# Antibody mutations against hydroxyisourate hydrolase

The target is hydroxyisourate hydrolase from Metabacillus: MTITLSIHVLDLNSGVPAEGVKIEFWKIDETNMYLVTKFITNQDGRITPQLIEQAGEYQLLFYIGDYFKSKTIHLSKPMFLNKVPIQFGIEISNRNYHIPLLISPWGYQTYRGS

The starting antibody Fv, numbered sequentially along each chain: VH: QVQLQQSGSEMARPGASVKLPCKASGDTFNESSIHWVKQRHGHGPEWIGNIYVLSEYINYAEKFKNKVTLTVDRSSRTVYMHLSRLTSEDSAVYYCTRLNYSTQRYYWGQGTSLTVSS VL: DILMTQTPLSLPVSLGDQASISCRSSQNVPEKNGRNSFEWYLQRPGQSPKLLIYKASTRASGVPDRFSGSGSGTDFTLKISRVEAEDLGIYYCFQDSDDRLTFGGGTKLEIK

Backbone model:
């Protein structure tokens, strides 16, 4: 049984897809987390969709601070938002999970997309 | 138990290219990162880079990024390290290794001895 | 870049001596999700490196209890309580920080 994971990051500060965002993908197992893989978003703010074979708990960690530092904008020190974790569950009964992330230096929003 | 299988020795001429395999067996290949390490005779080990199998996300050490290309073939469960424009300084033993999160230690292949000579 | 500095570079001993090897990291060795990435390796002449200690202090399978590792953060120590002939060779410290593997320069354990 395979499950598709897709991600889309939109830069609400500039109104464009967030290209070049580093992402860590972790699997959560009771008391441990282990790094499954890393991504970097493409010019459309997306990753190549991933085939996930196991249900369970996961975390995506988005390095949005590094992303915004690469832009010519003023940022606080320390940054208000630096790394954004999104923990979520994958059920064996669902075939597709889409994780949109809307980012600015001062806020973010995620939800289960379609 | 993860095992990493490497070729024993490779021979090449200066200026040529070589492709070194690292085949994983008996484990979750897709959920891993494979690292490569160079050790010249009489020197300490030196990190080259790594590749995440699932996403093909790659890191290179700065000194190797114009020498080395990492690729993966999921169907054969093999990672390849491509070395280009070979010189005698590329003669070394090359190891592949990966972290096993359950045991929290690195497991190593036996190494490939590359000899670059006329 | 992370620098791992081993001291001493050469450690002459008599068989049966205690031996102590230090490794200092230029940056804190990370403890990622409860895992300390610090390891010790022994490379005997003509052989591949062999894992001795992982997670800073855990002996690998088959490693005698005369080997012990300790330390955290930036400072780590390997001790051998009674040096035997099979312990001679070059010892390397190792760490993993954000995918980058770094090795120390080595400590050669040799007979006086």
């Amino acid at each position: 049984m395979t499950i598709t994971l897709s991600i889309h990051v939109l830069d609400l500060n500039s109104g464009v897809p967030a290209e070049g965002v580093k992402i860590e993908f972790w699997k959560i197992d009771e008391t441990n987390m282990y790094l499954v893989t890393k991504f970097i978003t493409n010019q459309d703010g997306r990753i190549t969709p991933q085939l996930i074979e196991q249900a369970g708990e996961y975390q995506l960690l988005f390095y949005i601070g590094d992303y915004f530092k690469s832009k010519t904008i003023h940022l606080s020190k320390p940054m208000f938002l630096n790394k954004v974790p999104i923990q979520f569950g994958i059920e064996i009964s669902n075939r597709n999970y889409h994780i949109p992330l809307l980012i600015s230096p001062w806020g973010y929003q995620t939800y289960r997309g379609s | 138990q993860v095992q990493l299988q490497q070729s024993g020795s490779e021979m090449a001429r200066p200026g040529a290219s070589v492709k070194l395999p690292c085949k994983a067996s008996g484990d979750t290949f897709n959920e891993s990162s494979i690292h490569w390490v160079k050790q010249r005779h009489g020197h300490g080990p030196e990190w080259i880079g790594n590749i995440y199998v699932l996403s093909e996300y790659i890191n290179y050490a700065e000194k190797f990024k114009n020498k080395v290309t990492l690729t993966v073939d999921r169907s054969s469960r093999t990672v390849y390290m491509h070395l280009s424009r070979l010189t005698s300084e590329d003669s070394a033993v090359y190891y592949c290794t990966r972290l096993n999160y359950s045991t929290q230690r690195y497991y190593w292949g036996q190494g490939t001895s590359l000899t670059v000579s006329s | 870049d992370i620098l791992m500095t081993q001291t001493p570079l050469s450690l002459p001993v008599s068989l049966g001596d205690q031996a102590s090897i230090s490794c200092r990291s230029s940056q804190n060795v990370p403890e990622k999700n409860g895992r300390n990435s610090f390891e010790w390796y022994l490379q005997r002449p003509g052989q591949s490196p062999k894992l001795l200690i992982y997670k800073a202090s855990t002996r690998a399978s088959g490693v005698p209890d005369r080997f012990s590792g300790s330390g955290s953060g930036t400072d780590f120590t390997l001790k051998i309580s009674r040096v035997e002939a099979e312990d001679l060779g070059i010892y390397y410290c190792f760490q993993d920080s954000d995918d980058r593997l770094t090795f120390g320069g080595g400590t050669k354990l040799e007979i006086k």

All structures, and all verdicts on whether binding rose, fell or held, were computed rather than measured.

## Heavy Y52Q/L54F and light N33G/D98H

In the starting design, the first template for mutation, heavy Y52 lay along target L35, V36, T37 and K38, and heavy L54 touched T37. Light N33 rested on target W26, and light D98 formed a salt bridge with K38.

The mutant scored far below the template and had no reliable pose. Losing both an aromatic ring and a charge pair may have been responsible, but the mutations could not be judged separately.

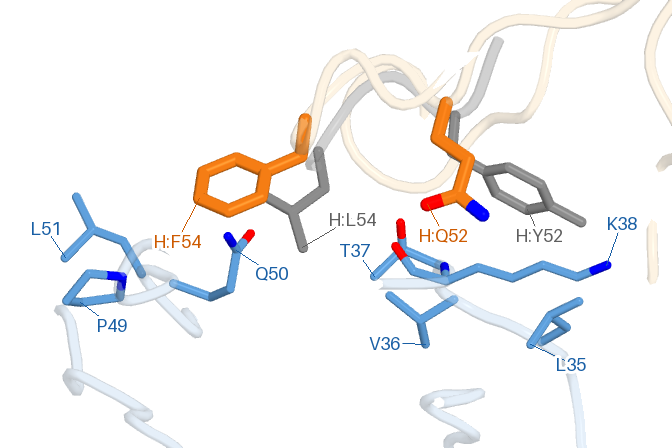
Heavy L54F/Y52Q, overlaid on the template's pose near target L35, V36, T37 and K38, with old side chains gray, new ones orange and target residues blue. Dashes in these pictures mark polar contacts in a single prediction; the text follows the consensus of the predictions, so the two can differ.

## Light N33I

This mutation replaced the small amide beside target W26 with a branched hydrocarbon. The score was essentially unchanged, and the template stayed. Light I33 found no lasting partner, suggesting that the W26 contact contributed little.

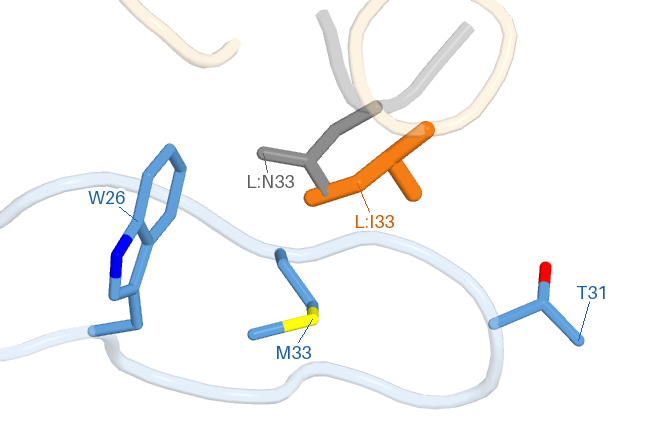
Light N33I with target W26, T31 and M33.

## Heavy S32K/Y57F/Y101G and light N33Q

Heavy S32 grazed target V36, heavy Y57 covered K38, F39 and I40, and heavy Y101 leaned on Y34 and L35. Light N33 again started beside target W26.

By the model, this mutant was much less likely to bind, and its placement was uncertain. Glycine at heavy 101 was a plausible cause, since it removes a ring and loosens CDR-H3, though the other mutations may have contributed.

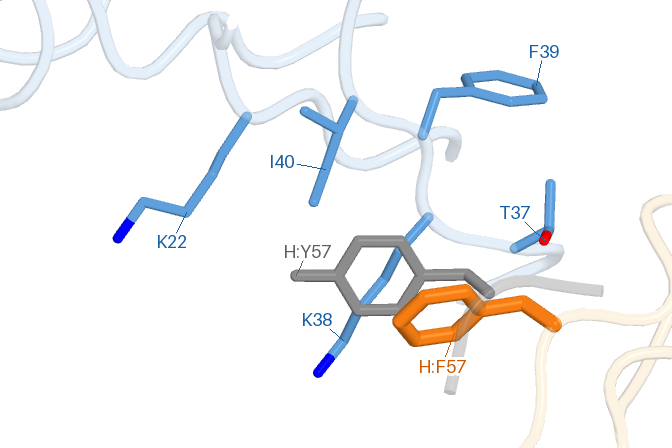
Heavy Y57F with target K38, F39 and I40.

## Heavy L54Y/Y57E and light D98L

Heavy L54 met target T37, heavy Y57 spanned K38 through I40, and light D98 paired with K38. Predicted binding was far weaker, with no dependable pose. Glutamate probably made a poor replacement for a ring over the hydrophobic target F39 and I40, and leucine could not sustain a salt bridge.

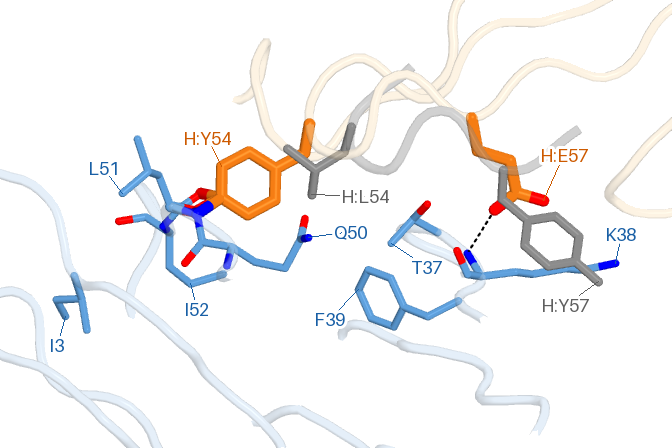
Heavy L54Y/Y57E with target T37, K38, F39 and Q50.

## Heavy Y101H

Heavy Y101, in CDR-H3, contacted target Y34 and L35. The histidine mutant was superior by the score and became the template. Its smaller ring kept Y34 but let go of L35. Histidine may have fitted more comfortably, although the contacts alone did not explain the gain.

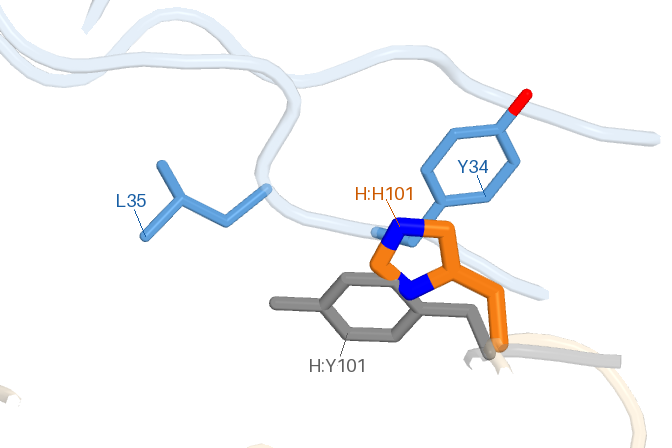
Heavy Y101H with target Y34 and L35.

## Heavy E31F/Y57W/S102K

In the new template, heavy E31 of CDR-H1 made a salt bridge with target K27, hydrogen-bonded to Y34 and touched V36. Heavy Y57 covered target K38 through I40, while heavy S102 had no regular partner.

This mutant was predicted to bind more tightly and was carried forward. Heavy F31 nestled among target K27, Y34, V36, I52, Q54 and Y58. Heavy W57 kept the tyrosine's partners, heavy K102 stayed free, and heavy L54 gained target V36. Light D98 lost its salt bridge. Broader nonpolar packing probably outweighed the lost polar bonds, but no mutation could be credited individually.

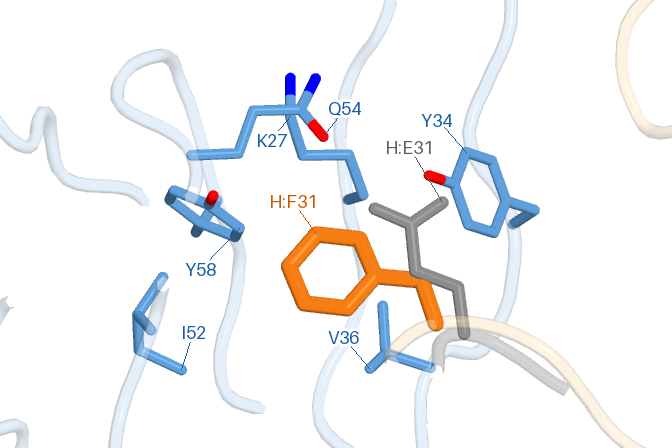
Heavy E31F with target K27, Y34, V36, I52, Q54 and Y58.

## Heavy F31W/L54V/W57Q

Heavy F31 occupied the patch around target Y34 and Y58, heavy L54 now reached F25, V36, T37 and I52, and heavy W57 lay over K38 through I40.

The mutant was far inferior by the score, and its pose moved. Heavy W31 retained most of the patch, but heavy V54 touched only target V36, and heavy Q57 traded its packing for a hydrogen bond to T37. Heavy S55 lost target F39 and the K38 backbone. Shrinking the CDR-H2 side chains probably undermined that loop's hold.

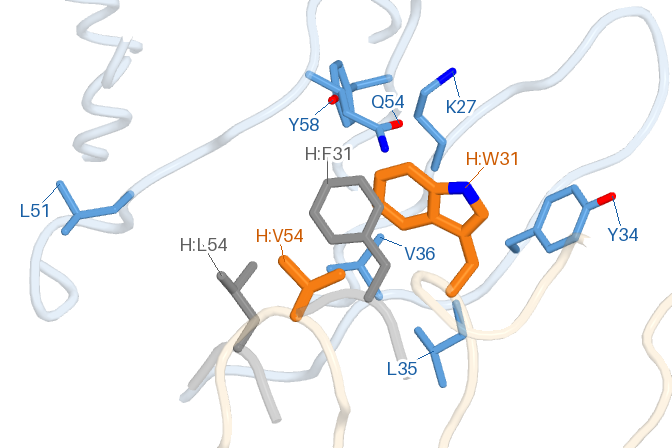
Heavy F31W/L54V with target K27, Y34, V36 and Y58.

## Heavy Y52F/L54F/S55G

Heavy Y52 ran along target L35 through T37, next to heavy L54 on its patch around F25. Heavy S55 touched target T37 and F39 and hydrogen-bonded to T37 and the K38 backbone.

The model rated this mutant less likely to bind. Heavy F52 preserved its contacts, and heavy F54 added target Q50, L51 and a backbone hydrogen bond to T37. Heavy G55, however, only brushed target T37 and Q50. The extra packing apparently did not make up for the serine's bonds.

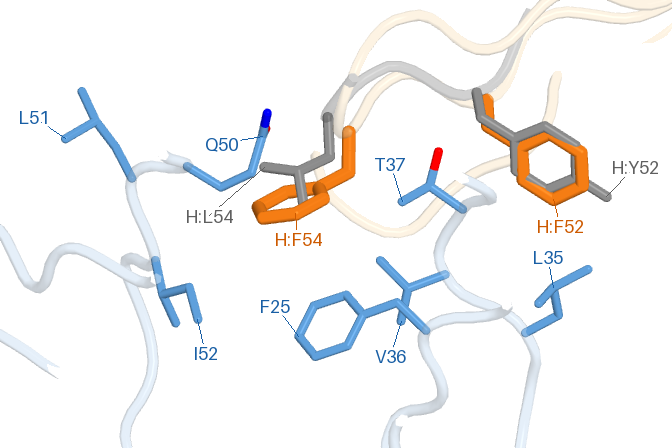
Heavy L54F/Y52F with target F25, L35, V36, T37, Q50 and L51.

## Heavy S55D/H101Y and light N33R

Heavy S55 bonded to target T37 and K38, heavy H101 rested on Y34, and light N33 skimmed W26, N32 and M33.

The score fell far below the template's, and the antibody repositioned. Heavy D55 bonded to the target I40 backbone, heavy Y101 moved to V36, and light R33 had no stable partner. Despite new contacts elsewhere, heavy F31 lost target K27, Y34 and Q54. A charged residue at heavy 55 may have disturbed the loop's alignment with the strand.

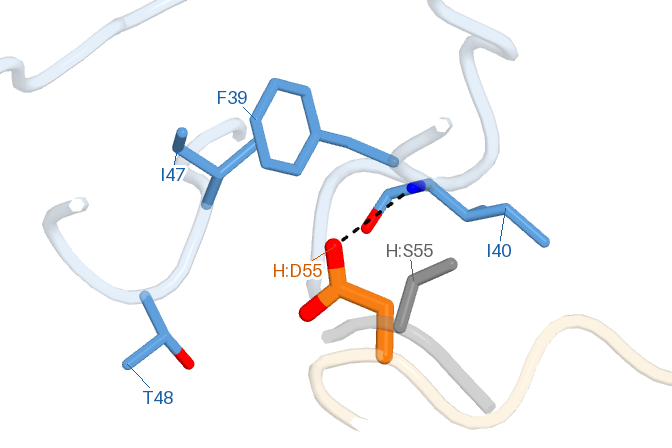
Heavy S55D with target F39, I40 and T48, the template superposed on the mutant's pose.

## Heavy Y52F/L54F/W57I and light D99Q

Heavy Y52 and L54 both bore on target V36 and T37, heavy W57 covered K38 through I40, and light D99 formed a salt bridge with K38.

Much weaker binding was predicted. Both phenylalanines packed broadly, but heavy I57 reached only target F39, light Q99 touched L35, and heavy S55 lost F39 and the K38 backbone. Light D98 took over the K38 salt bridge but sat near the like-charged target E24, which paired with light K32. Losing the ring at heavy 57 again looked costly.

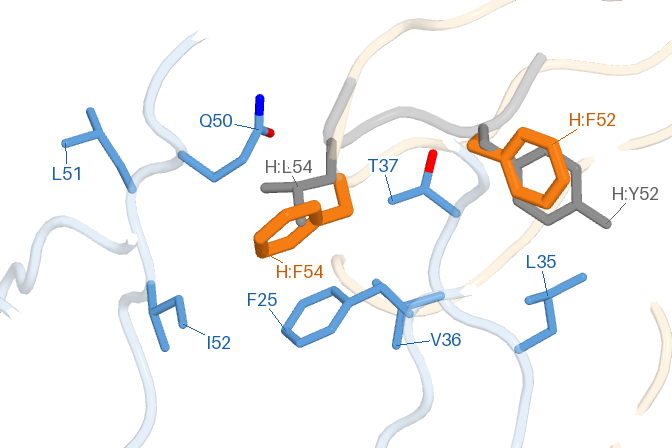
Heavy L54F/Y52F with target F25, L35, V36, T37 and I52.

## Heavy Q104R

Heavy Q104 lay just within reach of target N32. The mutant scored level with the template and was not adopted. Heavy R104 packed against target N32 and hydrogen-bonded to it, but such a peripheral bond may barely repay the cost of displacing water and ordering a long side chain.

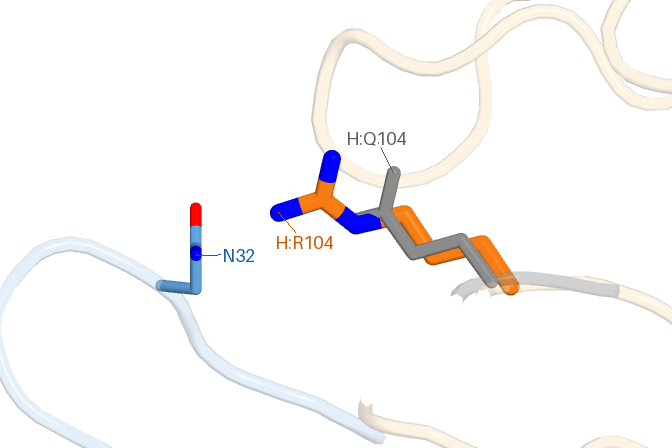
Heavy Q104R with target N32.

## Heavy Y52G

This mutation removed the side chain lying along target L35, V36 and T37. By the model, binding became far less likely, and no convincing pose emerged. Because it came alone, this mutation showed that heavy 52 mattered, probably through the ring's packing and perhaps its support of the loop.

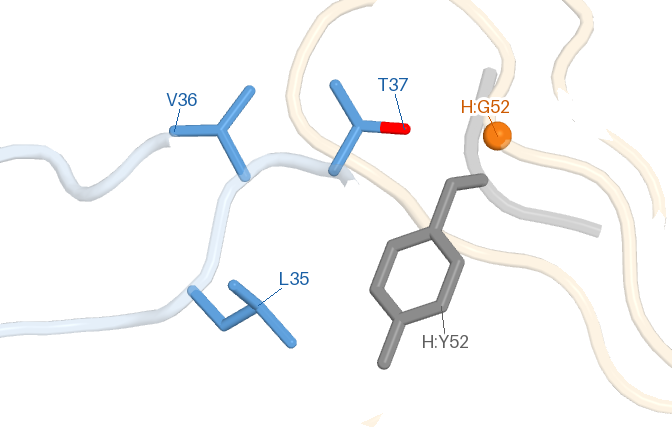
Heavy Y52G with target L35, V36 and T37.

## Heavy T28N/S33N/R105M and light K32R

None of the original residues touched the target consistently. The mutant scored above the template and replaced it. Heavy N28 just reached target Q54, and the other new side chains remained without steady partners. These contacts did not account for the improvement, which may have come indirectly through loop shape.

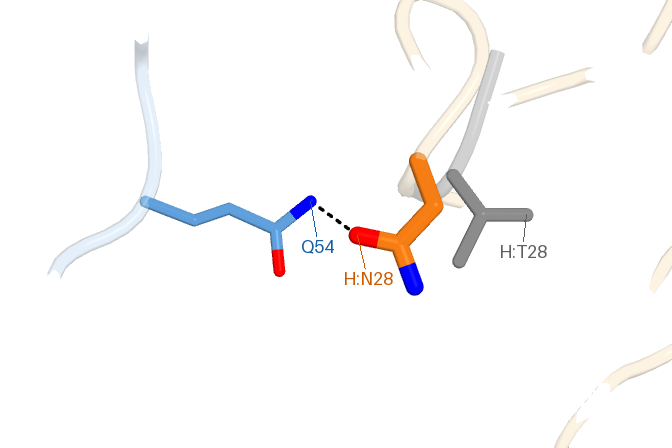
Heavy T28N with target Q54.

## Heavy Y52N/L54V and light R32A

Heavy Y52 lined target L35 through T37, heavy L54 contacted F25, V36 and T37, and light R32 was unengaged. The mutant proved far inferior by the score and could not be placed reliably. As with glutamine and glycine, removing the ring at heavy 52 was a likely cause, possibly compounded by the shorter valine.

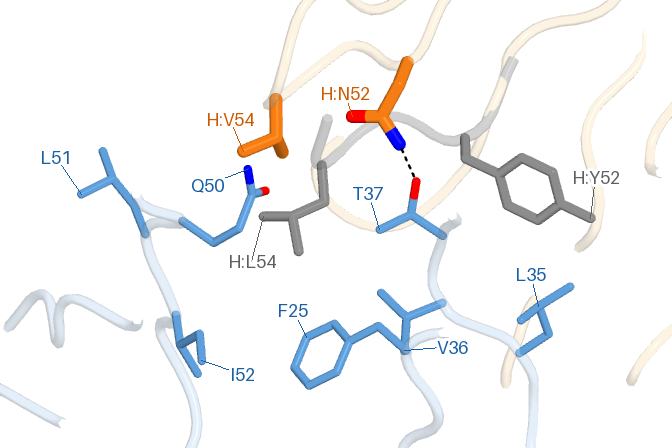
Heavy L54V/Y52N with target F25, L35, V36 and T37.

## Heavy F31M/L54I/S55Y and light D98Y

Heavy F31 sat against target K27, Y34, V36, Q54 and Y58, heavy L54 against F25, V36 and T37, and heavy S55 bonded to T37 and K38. Light D98 only grazed target L35.

The model predicted far weaker binding and gave no trustworthy pose. Tyrosine may have been too bulky for the serine's place against the strand, while methionine lacked phenylalanine's flat face.

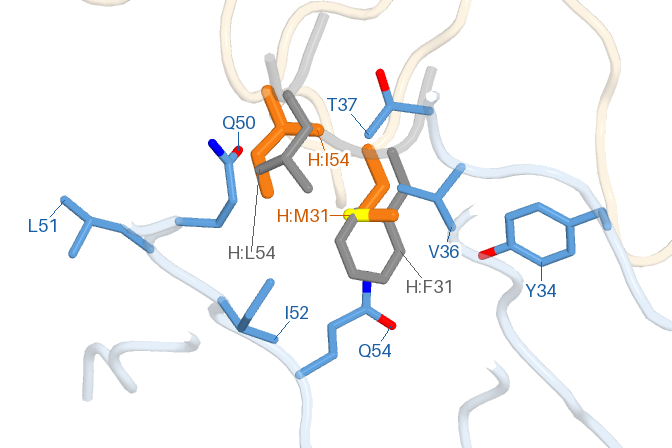
Heavy F31M/L54I, overlaid on the template's pose near target Y34, V36, T37 and I52.

## Heavy N30G/W57D and light D99K

Heavy N30 hydrogen-bonded to target E53, heavy W57 covered K38 through I40, and light D99 paired with K38.

This mutant scored far lower. Heavy G30 and light K99 had no lasting contacts, and heavy D57 merely skimmed target T37 and K38. Heavy L54 lost target T37, and heavy S55 lost F39 and the K38 backbone. Stripping the ring and placing a positive charge near target K38 probably both hurt.

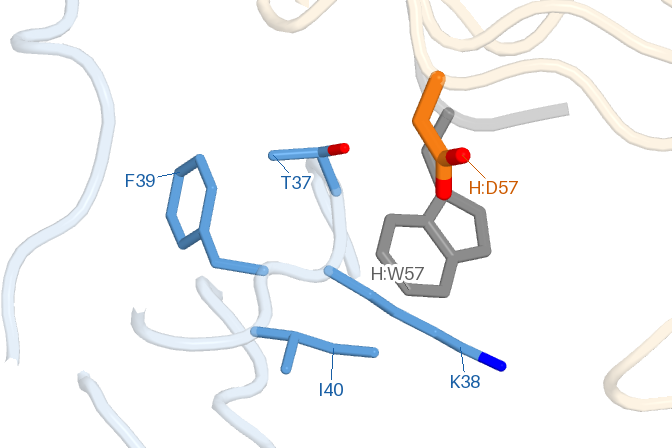
Heavy W57D with target T37, K38, F39 and I40.

## Heavy F31W/L54V and light D99I

Heavy F31 filled the patch around target Y34, heavy L54 adjoined F25, V36 and T37, and light D99 held K38.

The mutant was much less likely to bind, by the model, and settled differently. Heavy W31 touched target V36 and I52 and bonded to Q50, heavy V54 met only Q50, and light I99 was unengaged. Heavy Y52 slid off target L35 and V36 onto K38, and heavy S55 lost its T37 bond. Altered packing and the missing salt bridge may together have let the antibody slip.

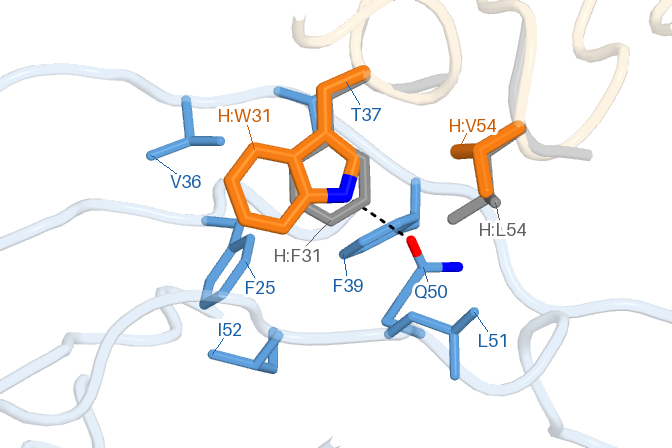
Heavy F31W/L54V with target V36, Q50 and I52, the template superposed on the mutant's pose.

## The best design and what the target wants

The best design carried heavy T28N/E31F/S33N/Y57W/Y101H/S102K/R105M and light K32R. It scored far above the start and had a confidently predicted interface.

Its sequence: VH: QVQLQQSGSEMARPGASVKLPCKASGDNFNFSNIHWVKQRHGHGPEWIGNIYVLSEWINYAEKFKNKVTLTVDRSSRTVYMHLSRLTSEDSAVYYCTRLNHKTQMYYWGQGTSLTVSS VL: DILMTQTPLSLPVSLGDQASISCRSSQNVPERNGRNSFEWYLQRPGQSPKLLIYKASTRASGVPDRFSGSGSGTDFTLKISRVEAEDLGIYYCFQDSDDRLTFGGGTKLEIK

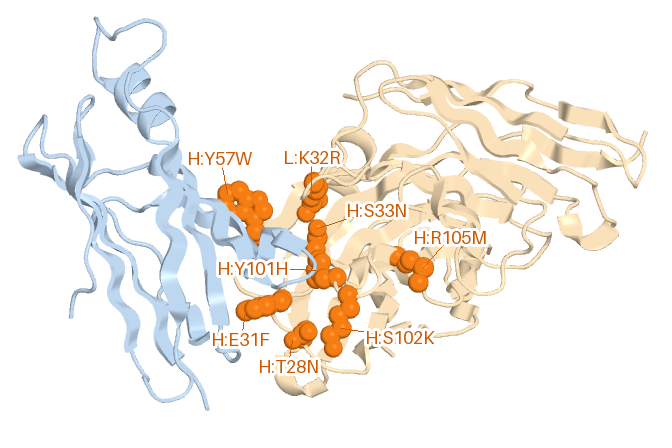
The whole final complex, with the target pale blue, the antibody pale orange and side chains that differ from the start as orange spheres.

The predictions favor a binder that lays CDR-H2 along the target strand from Y34 to I40. They favor an aromatic ring at heavy 52 over target L35 through T37, leucine at heavy 54 near F25, a small hydrogen-bonding serine at heavy 55 for T37 and the K38 backbone, and a large ring at heavy 57 over K38 through I40. Alongside that loop, they favor phenylalanine at heavy 31 among target Y34, V36 and Y58, histidine at heavy 101 against Y34, and an acidic light 99 opposite K38. Heavy N30 and light N33 added hydrogen bonds to target E53 and the M33 backbone in the final model.

The predictions argue against removing the rings at heavy 52 or 57, shortening heavy 54, replacing heavy S55 or giving up the charge at light 99. Single mutations at light 33 and heavy 104 made little difference. The preferences at heavy 52 and 101 have the most direct support, while the others rest on mutations made in combination.